The starting design was a nanobody (VHH) modelled against a GIY-YIG nuclease family protein from Eubacteriales. All structures and outcomes described here were computed rather than measured, and real binding may differ.

Target sequence: MDKEKKKALRAQYDQRKPDMGIVCWQNGEKMWIAVSKDAKSDYNSSLFQLQLGIWPNREMQKAFTDNPDSFQWSLLKKLDYKERDEEHSDDLEFLYMMCMDEYPDAQQMRPGKR

Starting nanobody sequence: EVQLVESGGGLVQPGGSLTLSCAASGFSYSGKAMAWYRQAPGKKRELVAGILYYGQTDYMDSVKGRFTISRDNAKNSVYLQMNSLRAEDTAVYYCARERMHDVTNPLTIHWGQGTLVTVSS

The predicted pose of the binder on its target:
Amino acid sequence: MDKEKKKALRAQYDQRKPDMGIVCWQNGEKMWIAVSKDAKSDYNSSLFQLQLGIWPNREMQKAFTDNPDSFQWSLLKKLDYKERDEEHSDDLEFLYMMCMDEYPDAQQMRPGKR
Amino acid sequence: EVQLVESGGGLVQPGGSLTLSCAASGFSYSGKAMAWYRQAPGKKRELVAGILYYGQTDYMDSVKGRFTISRDNAKNSVYLQMNSLRAEDTAVYYCARERMHDVTNPLTIHWGQGTLVTVSS
């Protein structure tokens, strides 16, 4: 692939509009939620790490290892944004707080990080 | 700095309506996320409604269809229209702002002093 095609593909990737919001892995009544700026990328990365046994959340990893088929992914709340390259952290953390109020037993998906 | 002043509370009969207002002041804060919280005696404070940067709104389940949050950027104000009020809506209502550019605290909330809503016969 020549350098001009590489630049065009990277520009196209940077212009795509991923789903942003609050994502969730759920195992029956247990829920782990996180802020996501790219829901599909975070799905793929977290599932890959869970399947390898290297996901940093130990309780979540144990639950996945015990019953991987029970895990379901969802986008609990979607952020309606206009430009990907704007600052979205305030709105995303606000949606996270709303999810924690709606699902008070939900747990933080990432250790020390929303 | 940032100031949030709630108004519009009062005594209302069940089934009645009230409009709460929140006047905000401070640099470049129009278009930021704003919320209404409430706290009834002996209960924890709970998120009632929020309005986000592009105008997206969300509500707690018990108020959906009865309450409407809105914003007037020209007046730097946020409103909560409360219809079909019930006794369980009795609480002190607070206008809140989740983040005020404090990067050392991942969840910083500025609160107003609150306005009391009493729903009683």
């Amino acid at each position: 692939m020549d350098k001009e095609k590489k630049k065009a593909l990277r520009a196209q990737y940077d212009q795509r509009k991923p789903d942003m919001g609050i994502v969730c892995w759920q195992n029956g009544e247990k829920m782990w939620i996180a802020v996501s700026k790219d829901a599909k990328s975070d799905y793929n990365s977290s599932l890959f790490q869970l399947q390898l046994g290297i996901w940093p959340n130990r309780e979540m990893q144990k639950a996945f290892t015990d019953n991987p088929d029970s895990f379901q992914w969802s986008l609990l709340k979607k952020l309606d944004y206009k430009e990907r390259d704007e600052e979205h952290s305030d709105d995303l953390e606000f949606l996270y707080m709303m999810c924690m109020d709606e699902y008070p037993d939900a747990q933080q998906m990432r250790p020390g990080k929303r | 700095e940032v100031q949030l002043v709630e108004s519009g509370g009062g005594l209302v009969q069940p089934g009645g309506s009230l409009t709460l207002s929140c006047a905000a002041s401070g640099f470049s804060y129009s278009g930021k996320a704003m919320a209404w919280y409430r706290q009834a005696p002996g209960k924890k404070r709970e998120l009632v409604a929020g309005i986000l940067y592009y105008g997206q709104t969300d509500y707690m389940d018990s108020v959906k269809g009865r309450f409407t949050i809105s914003r007037d950027n020209a007046k730097n104000s946020v409103y909560l229209q409360m219809n079909s009020l019930r006794a369980e809506d009795t609480a002190v209502y607070y206008c809140a702002r989740e983040r005020m550019h404090d990067v050392t605290n991942p969840l910083t909330i500025h609160w107003g002093q609150g306005t009391l809503v009493t729903v009683s016969s």

Residues are numbered sequentially along each chain, not by an antibody scheme. The nanobody sat against the target helix bearing Phe94, which was contacted by Ala33 and Ala35 of CDR1, Leu52 of CDR2 and Glu98 of CDR3. Framework Leu47 rested on target Met98 and Asp101. CDR2 also reached a neighbouring strand and loop, where binder Asp58 formed a salt bridge with target Lys77 and binder Gln56 hydrogen-bonded to the backbone of target Lys78 and Asp80. This nanobody was the first working design, and each mutant was built from and compared with the working design of the time.

## Mutant 1: K32R and P106L

Together, K32R and P106L were predicted to be neutral and were not kept. In CDR1, Arg32 made a salt bridge with target Asp90, which the lysine had only grazed. In CDR3, Leu106 lost the proline's marginal contacts with target Glu93 and Arg114. The added charge pair thus came with no net gain.

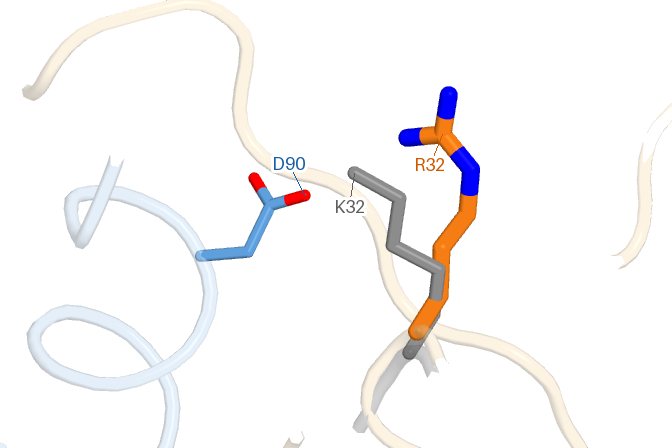
K32R beside target Asp90, with the old side chain in gray, the new one in orange and the target in blue. These views use one predicted model apiece and draw its polar contacts as dashes; the text counts only contacts that most of the models share.

## Mutant 2: L52N and L107D

The mutant carrying L52N and L107D was predicted to bind worse. Binder Leu52 had packed against target Asp91, Phe94 and Leu95, whereas Leu107 in CDR3 had only brushed target Arg114. The mutant could not be placed reliably. A polar amide plausibly suited the Phe94 and Leu95 surface poorly, but the swaps were not separated.

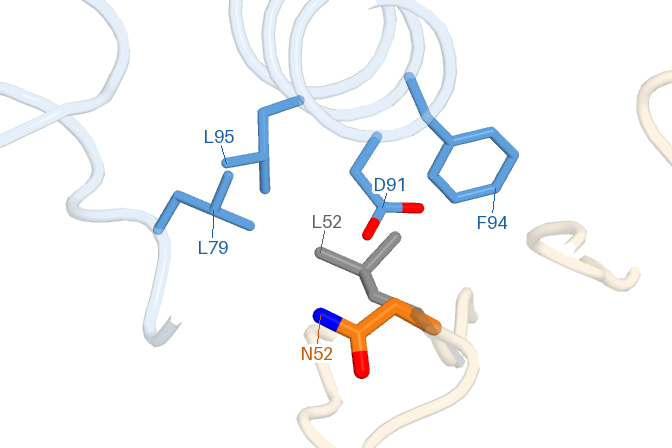
L52N, overlaid on the working design's pose, with target Leu79, Asp91, Phe94 and Leu95.

## Mutant 3: L52Y

On its own, L52Y was predicted to be strongly deleterious. No dependable binding arrangement emerged. Tyrosine offers ample nonpolar surface, so the result suggested that the space beside target Phe94 and Leu95 also selected for leucine's size and shape.

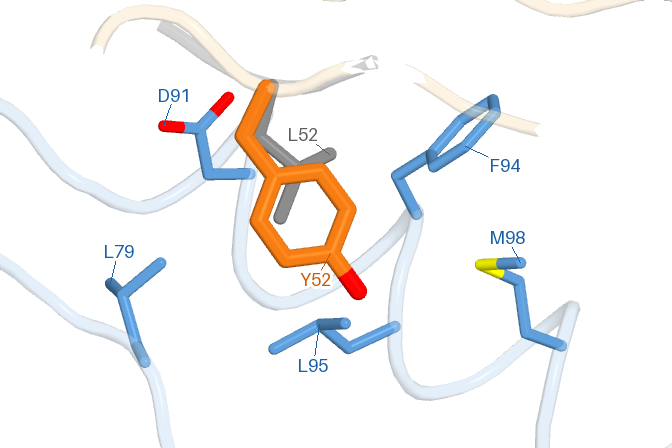
L52Y, superimposed on the working design's pose, among target Asp91, Phe94, Leu95 and Met98.

## Mutant 4: D58T

With D58T, the nanobody was predicted to bind far worse. Binder Asp58 had paired with target Lys77 and leaned on target Met98. The mutant's placement was uncertain, but uncharged threonine cannot form a salt bridge, which offered a likely explanation.

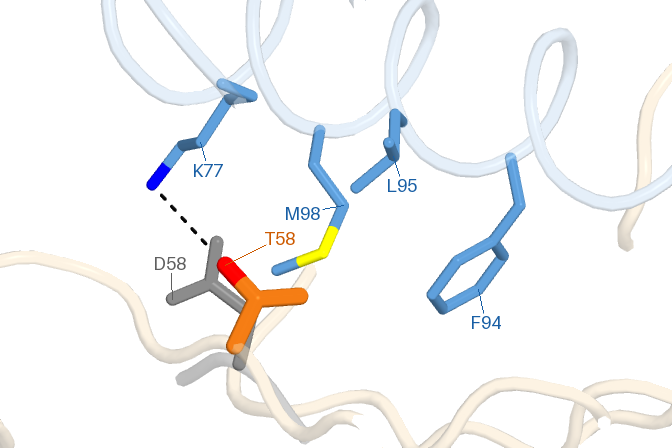
D58T with target Lys77, Phe94, Leu95 and Met98.

## Mutant 5: A33W and Y53K

Combining A33W with Y53K was predicted to be strongly beneficial, and this mutant became the working design. Where binder Ala33 had reached only target Phe94, the broad ring of Trp33 also covered target Asp90 and Met97. In CDR2, Lys53 retained the hydrogen bond from its backbone to target Asp91, packed against that residue and bonded to the backbone of target Glu87. Fuller coverage of the helix and a positive charge near an acidic surface could each have helped.

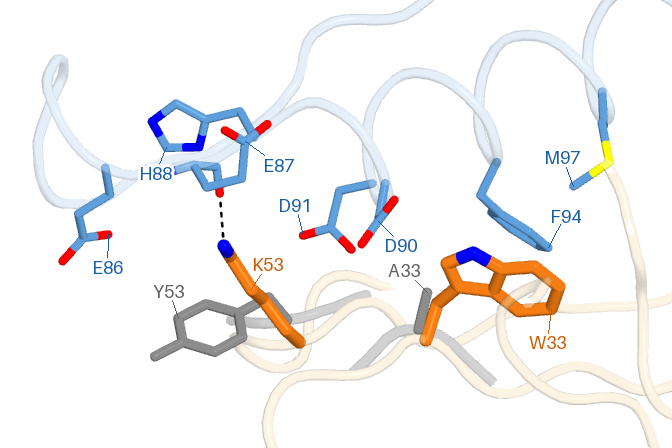
A33W and Y53K with target Glu87, Asp90, Asp91, Phe94 and Met97.

## Mutant 6: G50I and Y59F

The CDR2 swaps G50I and Y59F gave a mutant predicted to bind far worse. Binder Ile50 pressed on target Phe94, which the glycine had scarcely reached, and binder Phe59 lost the tyrosine's faint contacts with target Met98 and Glu102. The nanobody shifted, with its Ala35 and Leu52 leaving target Phe94 and its Trp33 leaving target Met97. Bulk at position 50 may have displaced the surrounding packing.

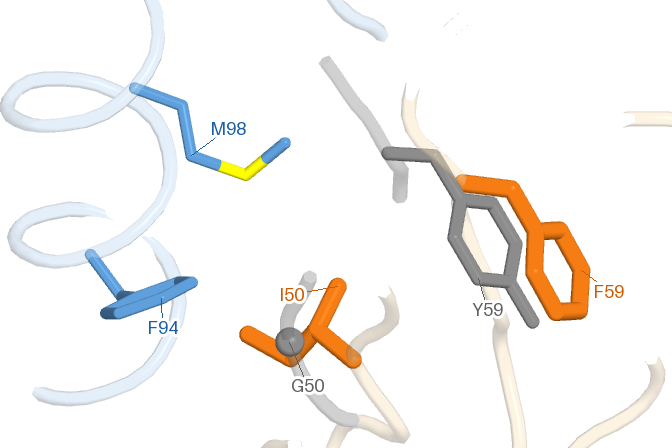
G50I and Y59F with target Phe94 and Met98.

## Mutant 7: W33I

The single swap W33I was predicted to be beneficial and was carried forward. Binder Ile33 held on to target Asp90 and Phe94 but gave up Met97. Elsewhere, binder Asp58 gained contact with target Leu95 and framework Met60 with target Asp101 and Glu102, while binder Tyr54 released target Lys82 and Glu86. The more compact side chain may have let the nanobody settle better along the helix.

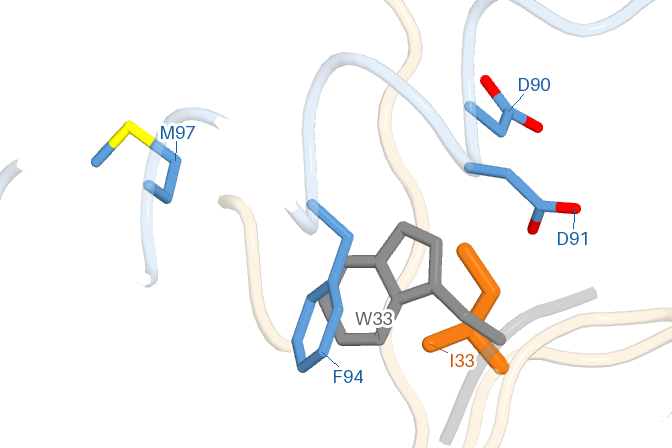
W33I with target Asp90, Asp91, Phe94 and Met97.

## Mutant 8: D102Y

In CDR3, D102Y was predicted to be neutral, and the working design stood. Binder Asp102 had made no consistent target contact, whereas the tyrosine lay against target Glu93. This extra packing apparently added little.

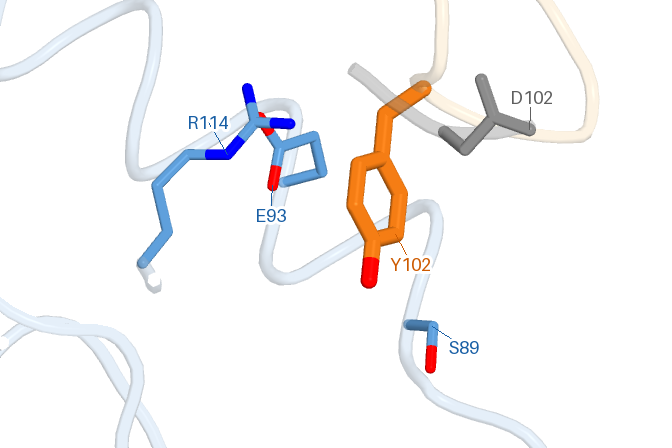
D102Y with target Ser89, Glu93 and Arg114.

## Mutant 9: I33L and L52A

Pairing I33L with L52A was predicted to be strongly deleterious. Binder Leu33 kept target Phe94 but lost Asp90, and binder Ala52 reached only target Asp91, abandoning Phe94 and Leu95. Binder Ala35 also came away from Phe94. Although binder Asp58 now touched that ring, the short alanine probably left the hydrophobic centre underpacked.

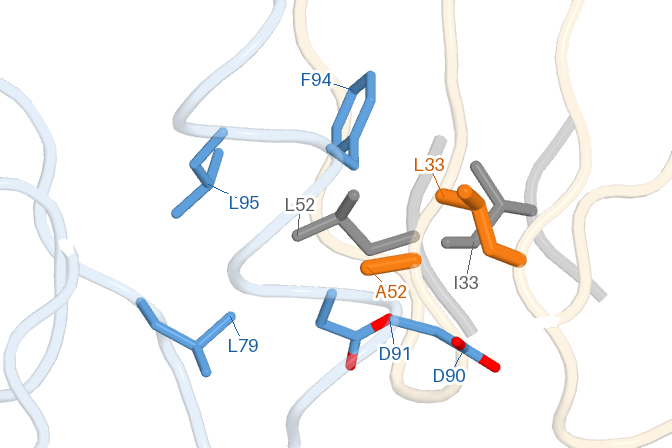
I33L and L52A with target Asp90, Asp91, Phe94 and Leu95.

## Mutant 10: G50Y and L52N

A nanobody bearing G50Y and L52N was predicted to bind far worse. Its position on the target was too uncertain for new contacts to be assigned. Binder Gly50 and Leu52 had both lain near target Phe94, so crowding by the tyrosine, loss of the leucine's nonpolar packing, or both could have been responsible.

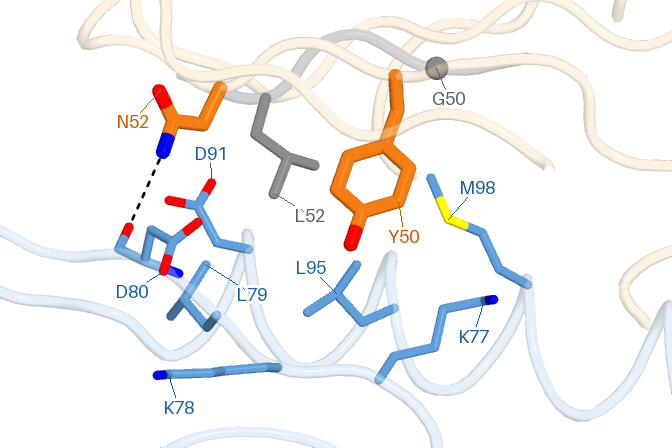
G50Y and L52N with target Leu79, Asp91, Leu95 and Met98.

## Mutant 11: I33L and L107T

Predicted binding was essentially unchanged by I33L with L107T, and neither was retained. Binder Leu33 contacted target Asp90 and Phe94 as isoleucine had, while Thr107 lost the leucine's contact with target Met97. Among other adjustments, binder Lys53 gained a salt bridge with target Glu86. The tolerance of Leu33 here pointed to L52A as the likelier liability in mutant 9.

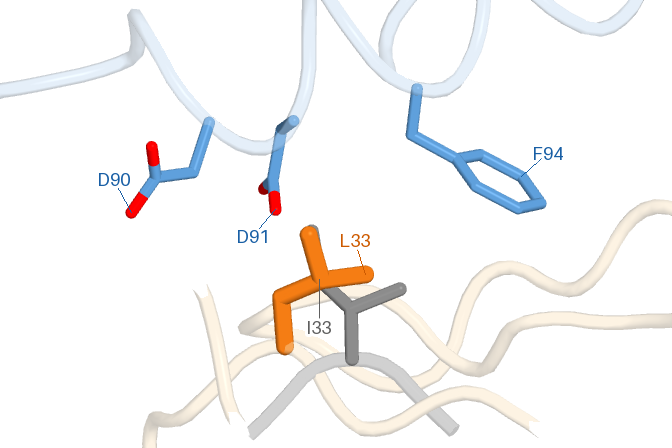
I33L with target Asp90, Asp91 and Phe94.

## Mutant 12: D58Y and H101K

The combination of D58Y and H101K was predicted to be highly deleterious. Binder Tyr58 still packed against target Lys77, Leu95 and Met98 and added a hydrogen bond to the backbone of target Lys78, but the salt bridge with Lys77 was gone. Framework Met60 also left target Asp101 and Glu102. Position 101 in CDR3 only skimmed target Asp90 with either side chain, so the missing carboxylate was the more probable cause, consistent with D58T.

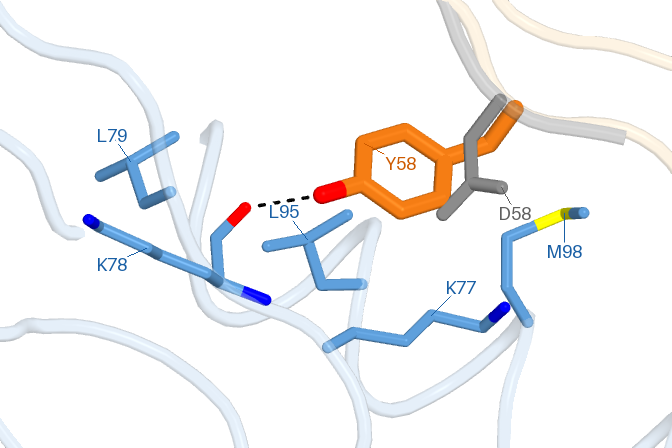
D58Y with target Lys77, Lys78, Leu95 and Met98.

## Mutant 13: Y29V and D58E

With Y29V and D58E, the nanobody was predicted to bind better, and both swaps entered the working design. The longer acid, Glu58, preserved the salt bridge with target Lys77 and the packing against target Leu95 and Met98. Position 29 in CDR1 had no persistent target contact before or after. The contacts did not explain the gain.

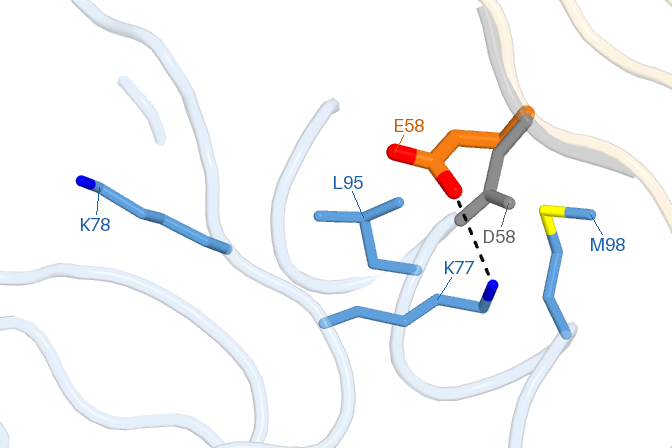
D58E with target Lys77, Lys78, Leu95 and Met98.

## Mutant 14: E58D

The reverse swap E58D was predicted to be neutral, so Glu58 stayed. Aspartate likewise paired with target Lys77 and contacted target Leu95 and Met98. Either acid appeared adequate with binder Val29 present, which argued against crediting the preceding gain to glutamate's length alone.

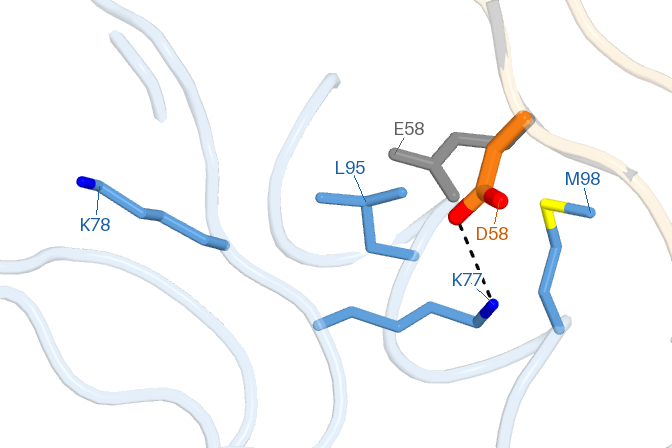
E58D with target Lys77, Lys78, Leu95 and Met98.

## Mutant 15: K53Y and Q56H

Introducing K53Y and Q56H was predicted to be strongly deleterious. In the working design, binder Lys53 had formed a salt bridge with target Asp90 and packed against Asp90 and Asp91, but Tyr53 kept only its backbone hydrogen bond to Asp91. Binder His56 lay against target Leu79 and Asp80 and bonded to the Asp80 backbone, yet lacked glutamine's bond to the Lys78 backbone. Either polar loss could have mattered, and new contacts between binder Tyr54 and target Glu86 did not compensate.

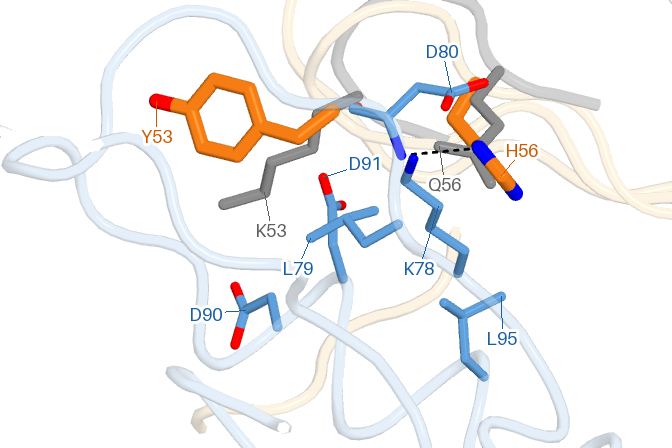
K53Y and Q56H with target Lys78, Leu79, Asp80, Asp90 and Asp91.

## Mutant 16: K53N and E58L

The mutant with K53N and E58L was predicted to bind much worse. Binder Asn53 hydrogen-bonded to target Asp91, and binder Leu58 nestled against target Phe94, Leu95 and Met98. However, the salt bridges to target Asp90 and Lys77 both disappeared, and binder Leu52 slipped off target Leu95. Uncharged contacts seemed a poor substitute for the ion pairs, although each swap's share was unresolved.

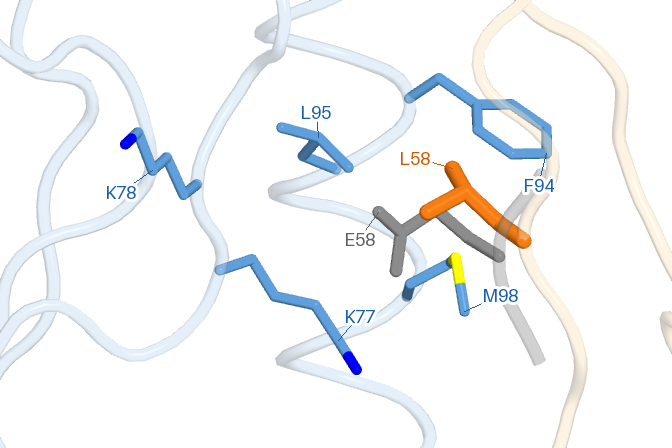
E58L with target Lys77, Phe94, Leu95 and Met98.

## Mutant 17: Q56D

By itself, Q56D was predicted to be strongly deleterious. Binder Asp56 kept a hydrogen bond to the backbone of target Asp80 but lost the bond to target Lys78 and the contact with Leu79. It also brought a negative charge close to Asp80. Aspartate is shorter than glutamine and lacks its amide donor, so lost bonding and repulsion probably both contributed.

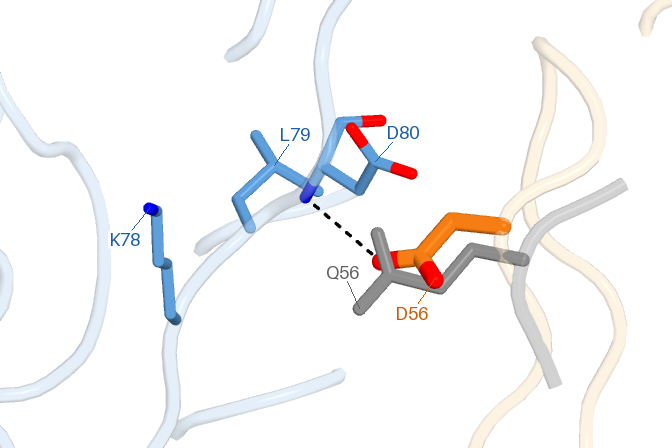
Q56D with target Lys78, Leu79 and Asp80.

## Final design and target preferences

The best design overall was mutant 13, which differed from the start by Y29V, A33I, Y53K and D58E and was predicted to bind far better, with a confidently modelled interface.

Final nanobody sequence: EVQLVESGGGLVQPGGSLTLSCAASGFSVSGKIMAWYRQAPGKKRELVAGILKYGQTEYMDSVKGRFTISRDNAKNSVYLQMNSLRAEDTAVYYCARERMHDVTNPLTIHWGQGTLVTVSS

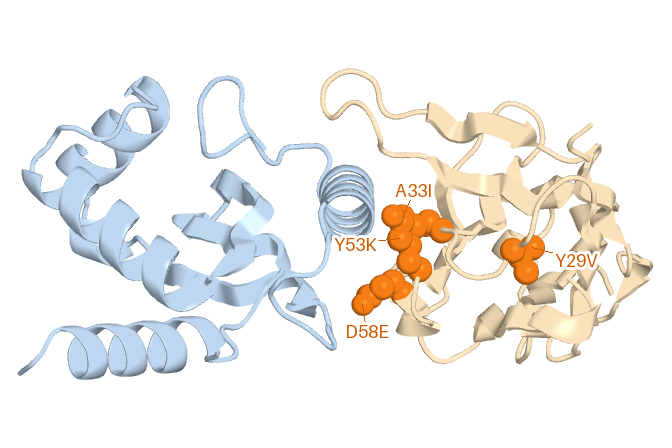
The final complex, with the target in pale blue, the nanobody in pale orange and side chains that differ from the start as orange spheres.

The predictions favored compact nonpolar side chains around target Phe94. These were leucine at binder position 52 and isoleucine at 33, where leucine appeared tolerable and tryptophan was less suitable. Binder Ala35, Leu47, Glu98 and Met100 completed this packing but were not varied. Around that centre, the preferred binder residues were an aspartate or glutamate at 58 for target Lys77, glutamine at 56 for the backbone of target Lys78 and Asp80, and lysine at 53 for target Asp90 and Asp91, although position 53 was only changed in paired swaps.

The predictions disfavored tyrosine at binder position 52, aspartate at 56 and loss of the negative charge at 58. On the less direct evidence of paired swaps, they also disfavored small or polar residues at 52, histidine at 56 and bulky replacements for Gly50. Added contacts from binder positions 32 and 102 brought no evident predicted benefit. Overall, the models favored a close, uncrowded fit around target Phe94, with complementary charges on either side.